# Exploring a nanobody interface on an ATP synthase subunit

The surface this nanobody covers is a patch of β-strands and neighbouring loops, where aliphatic side chains lie among charged ones. The target is an ATP synthase F1 delta/epsilon subunit N-terminal domain-containing protein from an unclassified Candidatus Bipolaricaulota organism. All structures and binding outcomes here are computed, and none is measured experimentally.

Target: MDVRLIAADREVFSGEAKALYARGVEGWFGILPGHAPAAFALEDAPLRVVTDSGERTFQVKAGVVHVRRDGVVILADEVSQGA

Starting nanobody: QVQLVESGGGLVQAGGSLRLSCAASGRTSSLFLMGWFRQAQGKEREFVATIVLSVGIPYYTNSVKGRFTISRDDATNTVYLQMNSLKPEDTAIYYCAAALKRSVRRMFRAGFYNYWGQGTQVTVSS

Computed backbone of the complex, before any changes:
Amino acid sequence: MDVRLIAADREVFSGEAKALYARGVEGWFGILPGHAPAAFALEDAPLRVVTDSGERTFQVKAGVVHVRRDGVVILADEVSQGA
Amino acid sequence: QVQLVESGGGLVQAGGSLRLSCAASGRTSSLFLMGWFRQAQGKEREFVATIVLSVGIPYYTNSVKGRFTISRDDATNTVYLQMNSLKPEDTAIYYCAAALKRSVRRMFRAGFYNYWGQGTQVTVSS
């Protein structure tokens, strides 16, 4: 599935992913290919992007995940890479 | 360096529809959000809707969800607000606004927006 991670004035990540894992209001959840269209508000927590070449972790603040038929868009006020 | 011009306001009966337009000109490539605020007589300017220009994702205040639709025309730098099922409480001056950044938490705040139109009056009679 195509994933775009977009901060206030830049796109931090764009690429194919096998899965996304994030913390929402009700706890940790995952998005896999074929997930129905939906939107999820995120807690300030790590976002994991699993690709064929490995896993990347982003620290996300004030985020929302939008699952669309053409891909997944994550909007966030602040994004940093790391642990 | 960005000018916003609203149009489409007017008088309509409750239950009716109006479509507002906002044309942006100038350095429009610097804009990340365009949206609508409204101000009723004696009240503070309040958030109505905004759209994330790069991806077309809309956000709405709760009182207009399901009735209002924000959209954009990529070719003309124009944003529309389709207002259906209008109620007397929707009566206000509607302002187009544009921002130089995106913010999930601050997109609803008027102070986050850098450019404003002149406003267009919408009056909904009962």

Numbering is sequential along each chain and follows no antibody scheme. Initially, the binder's CDR1 touches target Asp9, while CDR2 covers target His66, Arg68, Val73 and Leu75. CDR3 reaches target residues 6–8, Asp44, Ala62, Leu75 and Asp77. Every swap is in the binder, and each variant is compared with the reference, the best design so far.

## Val55→Arg and Arg102→Lys

Predicted affinity decreases sharply, and no reliable pose emerges. In the reference, Val55 rests on target Val73 and hydrogen-bonds to target Arg68 through its backbone, while Arg102 bonds to the target backbone at Ala7 and Ala8. Charge repulsion from Arg68 is plausible, but neither swap is isolated.

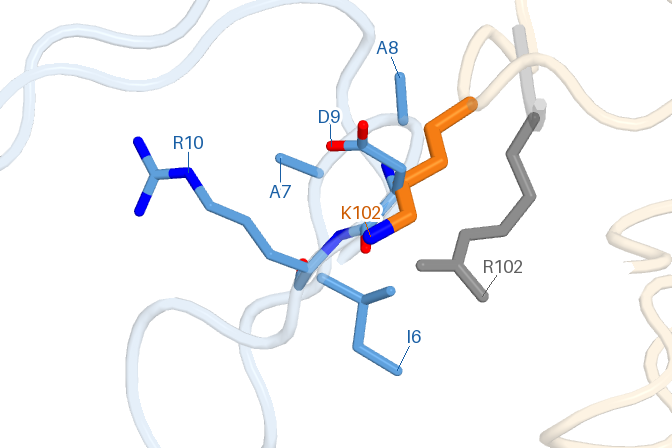
Arg102→Lys laid onto the earlier pose near target Ile6–Arg10, with the old side chain gray, the new one orange and target residues blue. The close-ups each come from a single predicted structure, whose polar contacts are dashed; some don't hold up in repeat predictions, and the text doesn't count them.

## Val55→Leu and Tyr59→Pro

This pair is predicted to weaken binding greatly, leaving the pose uncertain. Proline cannot reproduce Tyr59's hydrogen bond to target His66 and may distort the binder's strand, though the larger leucine could also contribute.

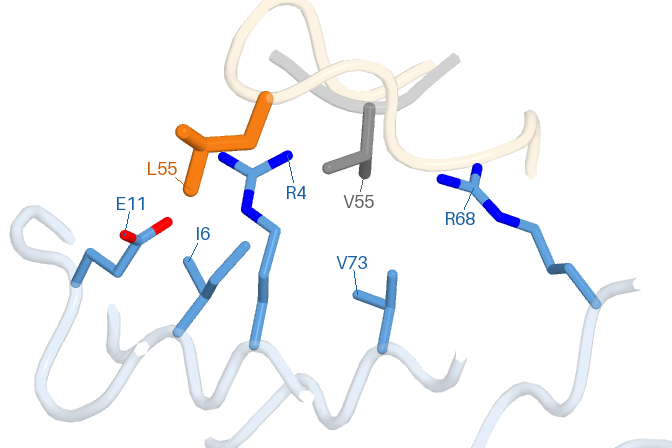
Val55→Leu laid onto the earlier pose near target Ile6, Arg68 and Val73.

## Arg109→Gln

Predicted affinity is essentially unchanged, so the reference stays. Neither side chain at this CDR3 position keeps contact with the target, and the charge appears dispensable.

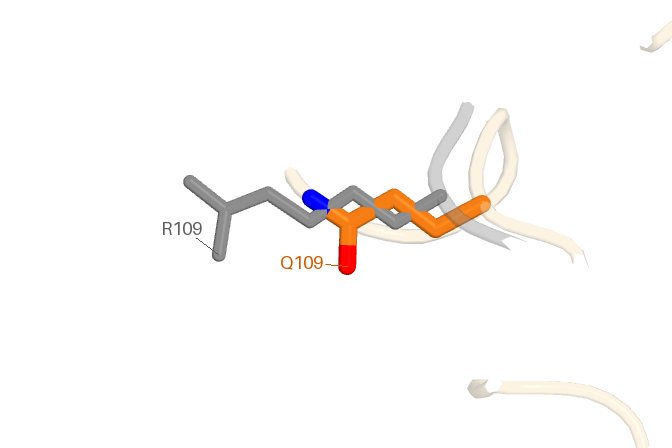
Arg109→Gln, with no target residue close enough to draw.

## Phe32→Asn and Val104→Tyr

The variant underperforms in silico. Phe32 lies against target Asp9, whereas asparagine only grazes target Ala8. Tyr104 trades packing on target Ala62 and Leu75 for Val64, and binder Arg105 loses its backbone hydrogen bond to target Asp77. The ring may be too bulky here, but either swap could be responsible.

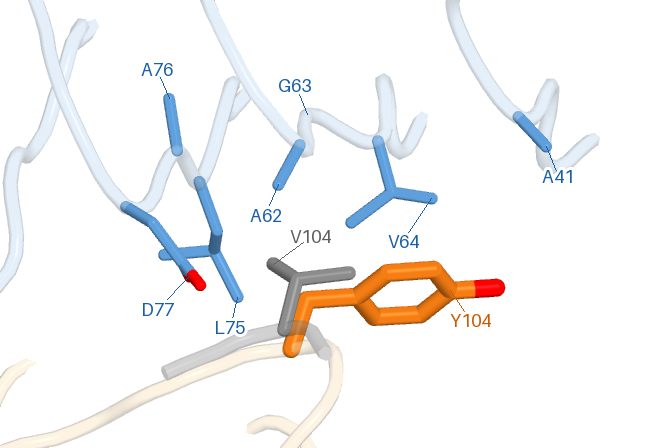
Val104→Tyr beside target Ala62, Val64, Leu75 and Asp77.

## Tyr59→Glu

This swap is predicted to diminish binding. Tyrosine hydrogen-bonds to target His66 and packs against both it and Leu75, while glutamate makes no lasting contact. A flexible acid seems a poor substitute for a ring that serves polar and nonpolar neighbours together.

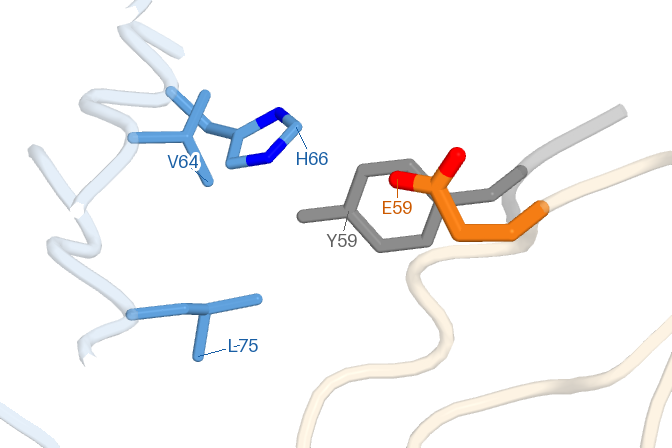
Tyr59→Glu near target Val64, His66 and Leu75.

## Ile57→Val and Tyr59→Leu

A large decrease in predicted affinity follows. Val57 retains isoleucine's contacts with target His66 and Val73 and adds Leu75. Leu59, however, touches only target Val64, giving up the His66 hydrogen bond. That makes the missing tyrosine the likelier cause.

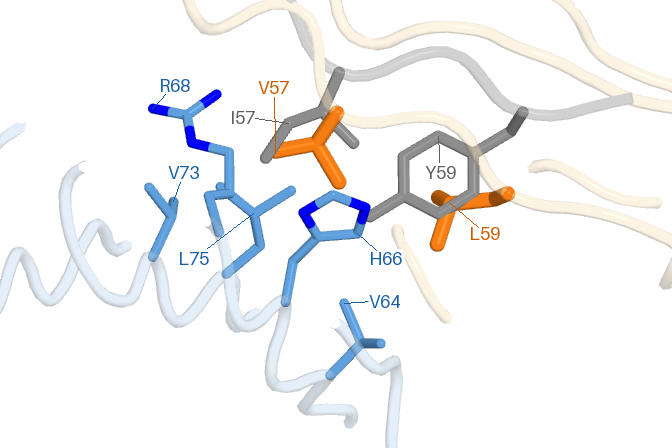
Ile57→Val and Tyr59→Leu beside target Val64, His66, Val73 and Leu75.

## Ser103→Gly and Arg105→Lys

These swaps are predicted to weaken binding severely, and the complex cannot be modelled with confidence. Glycine removes the hydroxyl that bonds to target Asp77. Lysine keeps the charge but may not reproduce arginine's salt bridge to target Asp44.

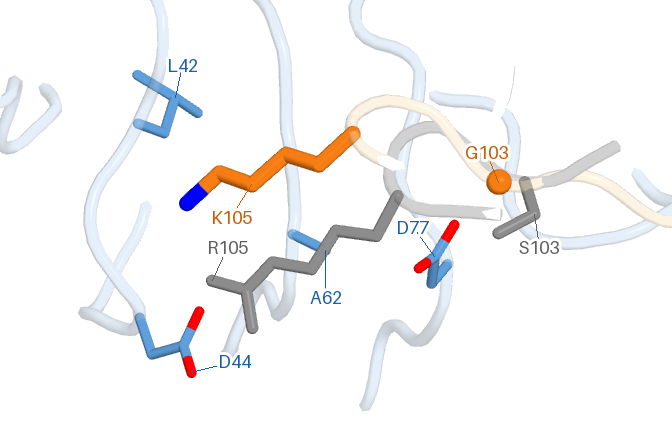
Ser103→Gly and Arg105→Lys near target Asp44, Ala62 and Asp77.

## Ser103→Tyr

Tyrosine underperforms serine in silico. It leans on target Ala8 and Asp77 but loses the Asp77 hydrogen bond. Binder Arg102 also loses hydrogen bonds to the target backbone, suggesting that the ring displaces its neighbour.

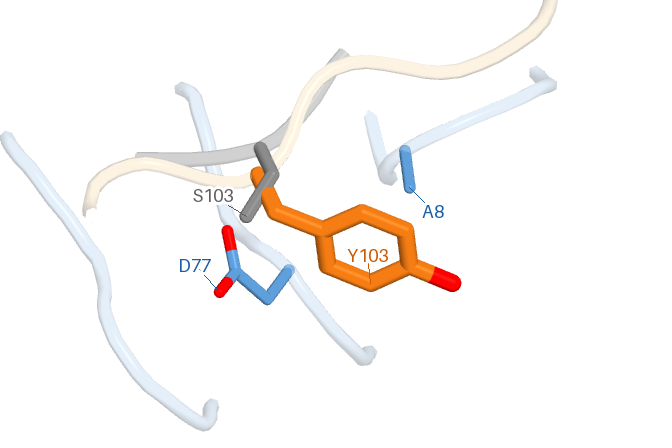
Ser103→Tyr beside target Ala8 and Asp77.

## Phe32→Trp

Predicted affinity decreases steeply, with no trustworthy pose. Phenylalanine sits against target Asp9, where the wider indole may not fit, although there are no new contacts to confirm this.

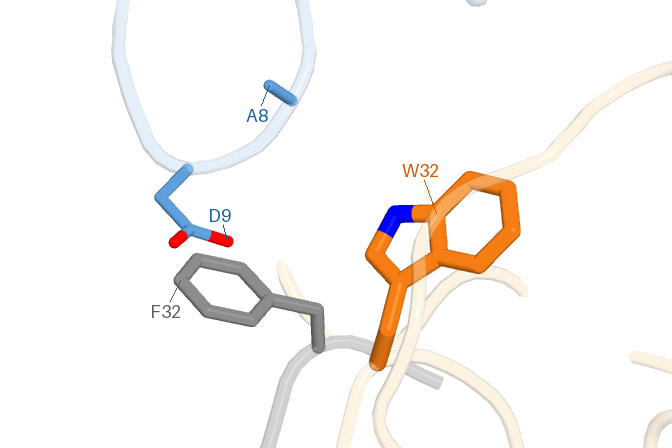
Phe32→Trp near target Ala8 and Asp9.

## Phe32→Arg and Arg102→Asn

Together these are predicted to strengthen binding, and the variant becomes the reference. Arg32 replaces simple packing with a hydrogen bond to the backbone of target Asp9, and its charge may suit that acidic neighbour. Asn102 gives up target Ile6 but keeps backbone pairing with Ala8 and a bond to Ala7. Binder Val52 also gains contact with target Leu75.

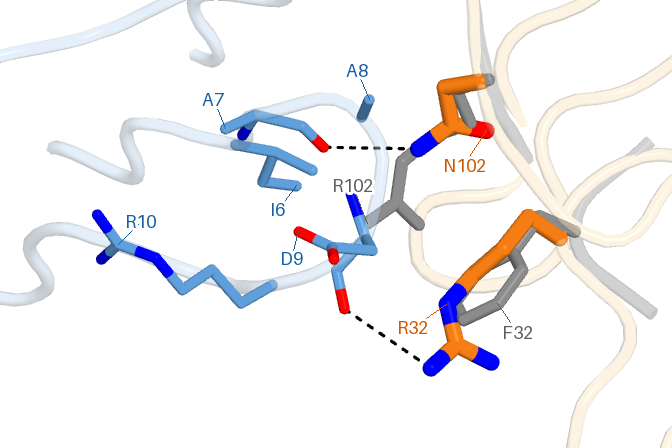
Phe32→Arg and Arg102→Asn along target Ile6–Arg10.

## Val104→Ile and Phe108→Met

The pair outperforms the reference in silico and is carried forward. Ile104 keeps valine's current contacts with target Val64, Leu75 and Asp77 and also reaches Ala62. Neither residue at binder position 108 steadily touches the target. Better filling of the nonpolar patch is a reasonable explanation, though methionine could help indirectly.

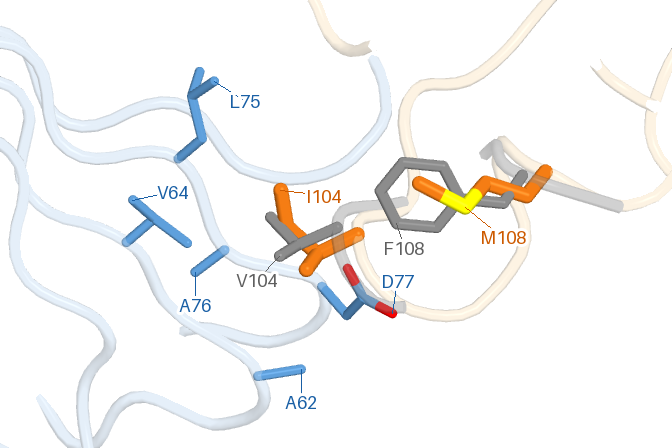
Val104→Ile and Phe108→Met, with target Ala62, Val64, Leu75 and Asp77.

## Arg109→Pro

Proline is predicted to diminish binding drastically. The position still has no stable target contact, yet the pose shifts and binder Arg105 loses its salt bridge to target Asp44. Since glutamine is tolerated, proline's backbone constraints probably reshape CDR3.

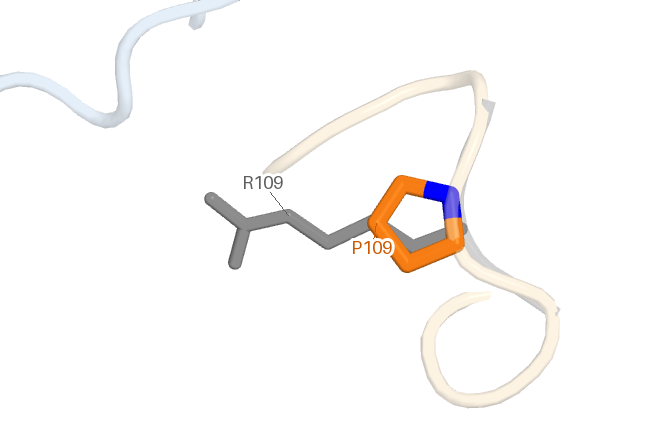
Arg109→Pro, with the old binder laid onto the new pose and no target residue close enough to draw.

## Val52→Leu and Val55→Leu

Predicted affinity decreases. Leu52 still meets target Leu75, but Leu55 merely brushes its surroundings, losing valine's firm contact with target Val73 and backbone bond to Arg68. Binder Arg32 also leaves target Asp9. The longer side chains may keep CDR2 from settling.

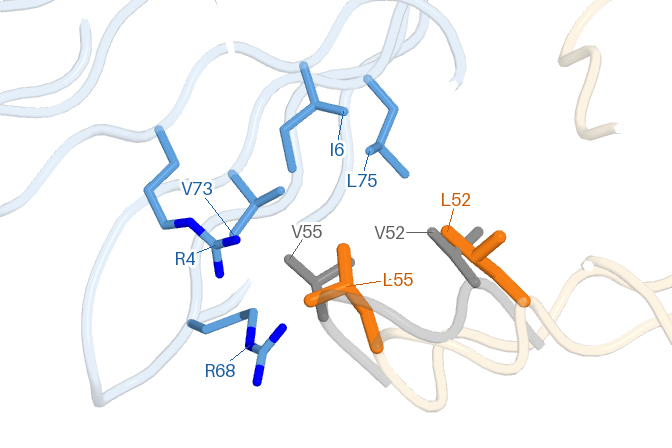
Val52→Leu and Val55→Leu near target Arg68, Val73 and Leu75.

## Arg32→Phe

Restoring phenylalanine is predicted to weaken binding. It touches target Asp9 but cannot donate arginine's hydrogen bond to that backbone, and the salt bridge from binder Arg105 to target Asp44 also disappears. This single swap shows that Arg32 itself contributes in the model.

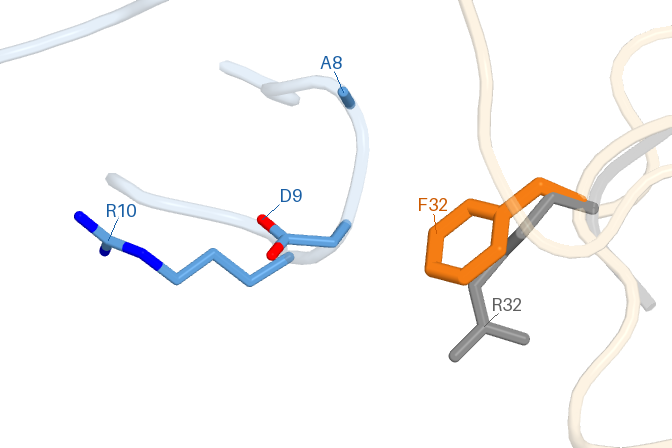
Arg32→Phe beside target Ala8, Asp9 and Arg10.

## Val55→Trp and Leu100→Tyr

This variant underperforms by a wide margin in silico. Trp55 keeps valine's contacts and adds target Arg4 and Ile6, while Tyr100 loses leucine's faint touch on target Asp9. Binder Arg32 and Asn102 lose hydrogen bonds to the target backbone at Asp9 and Ala8, which may outweigh the added packing.

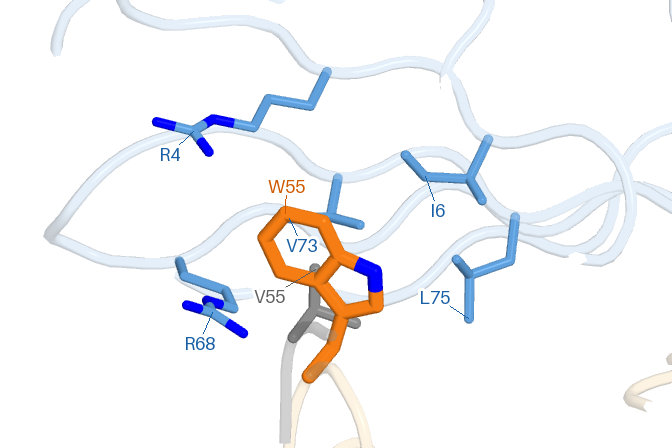
Val55→Trp among target Arg4, Ile6, Arg68 and Val73.

## Tyr59→Leu and Ser103→His

Binding is predicted to weaken substantially. His103 preserves serine's hydrogen bond to target Asp77, but Leu59 loses tyrosine's hold on target His66 and Leu75. Binder Asn102 also separates from target Ala8, perhaps crowded by histidine, so both swaps remain suspect.

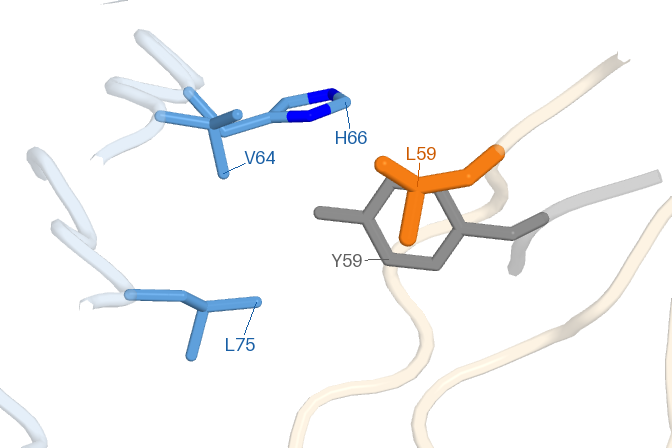
Tyr59→Leu near target Val64, His66 and Leu75.

## Asn102→Leu

Leucine is predicted to boost binding, making this the new reference. It retains asparagine's packing and backbone pairing with target Ala8 and also reaches target Leu75. A main-chain hydrogen bond needs no polar side chain, which apparently frees this position to cover nonpolar surface.

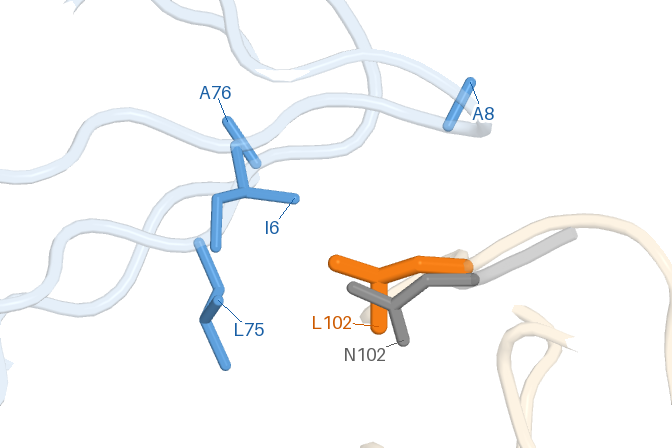
Asn102→Leu among target Ile6, Ala8, Leu75 and Ala76.

## The resulting design

The best design carries Phe32→Arg, Arg102→Leu, Val104→Ile and Phe108→Met. It far outperforms the starting nanobody in silico, and its interface is modelled with confidence.

Final nanobody: QVQLVESGGGLVQAGGSLRLSCAASGRTSSLRLMGWFRQAQGKEREFVATIVLSVGIPYYTNSVKGRFTISRDDATNTVYLQMNSLKPEDTAIYYCAAALKLSIRRMMRAGFYNYWGQGTQVTVSS

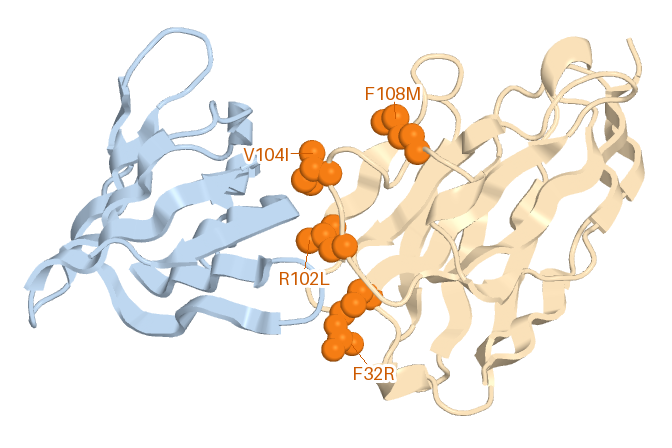
The final complex, with the target pale blue, the binder pale orange and side chains that differ from the start as orange spheres.

## What this target wants from a binder

The predictions favor aliphatic packing around target Leu75, bordered by hydrogen bonds. Binder Val52, Ile57, Leu102 and Ile104 converge on that leucine, with Ile104 also covering target Ala62 and Val64. The evidence for Leu102 is direct, whereas Ile104 is only tested alongside Met108.

Around this centre, the model prefers binder Arg32 at the target's Asp9 backbone, Tyr59 against target His66, and a small hydrogen-bond donor, Ser103, at target Asp77. Backbone bonds also carry the interface, linking binder 55 to target Arg68, binder 102 to Ala8, and binder 104 and 105 to Asp77. Binder Arg105 stays in contact, but its Asp44 salt bridge is absent from the final model, so that bridge appears optional.

The predictions argue against replacing binder Tyr59, placing tryptophan at 32 or tyrosine at 103, and putting proline at 109, even though that position lies outside the contact surface. They also lean toward compact valine at binder 55, since every larger residue there underperforms in silico, though always in the company of a second swap.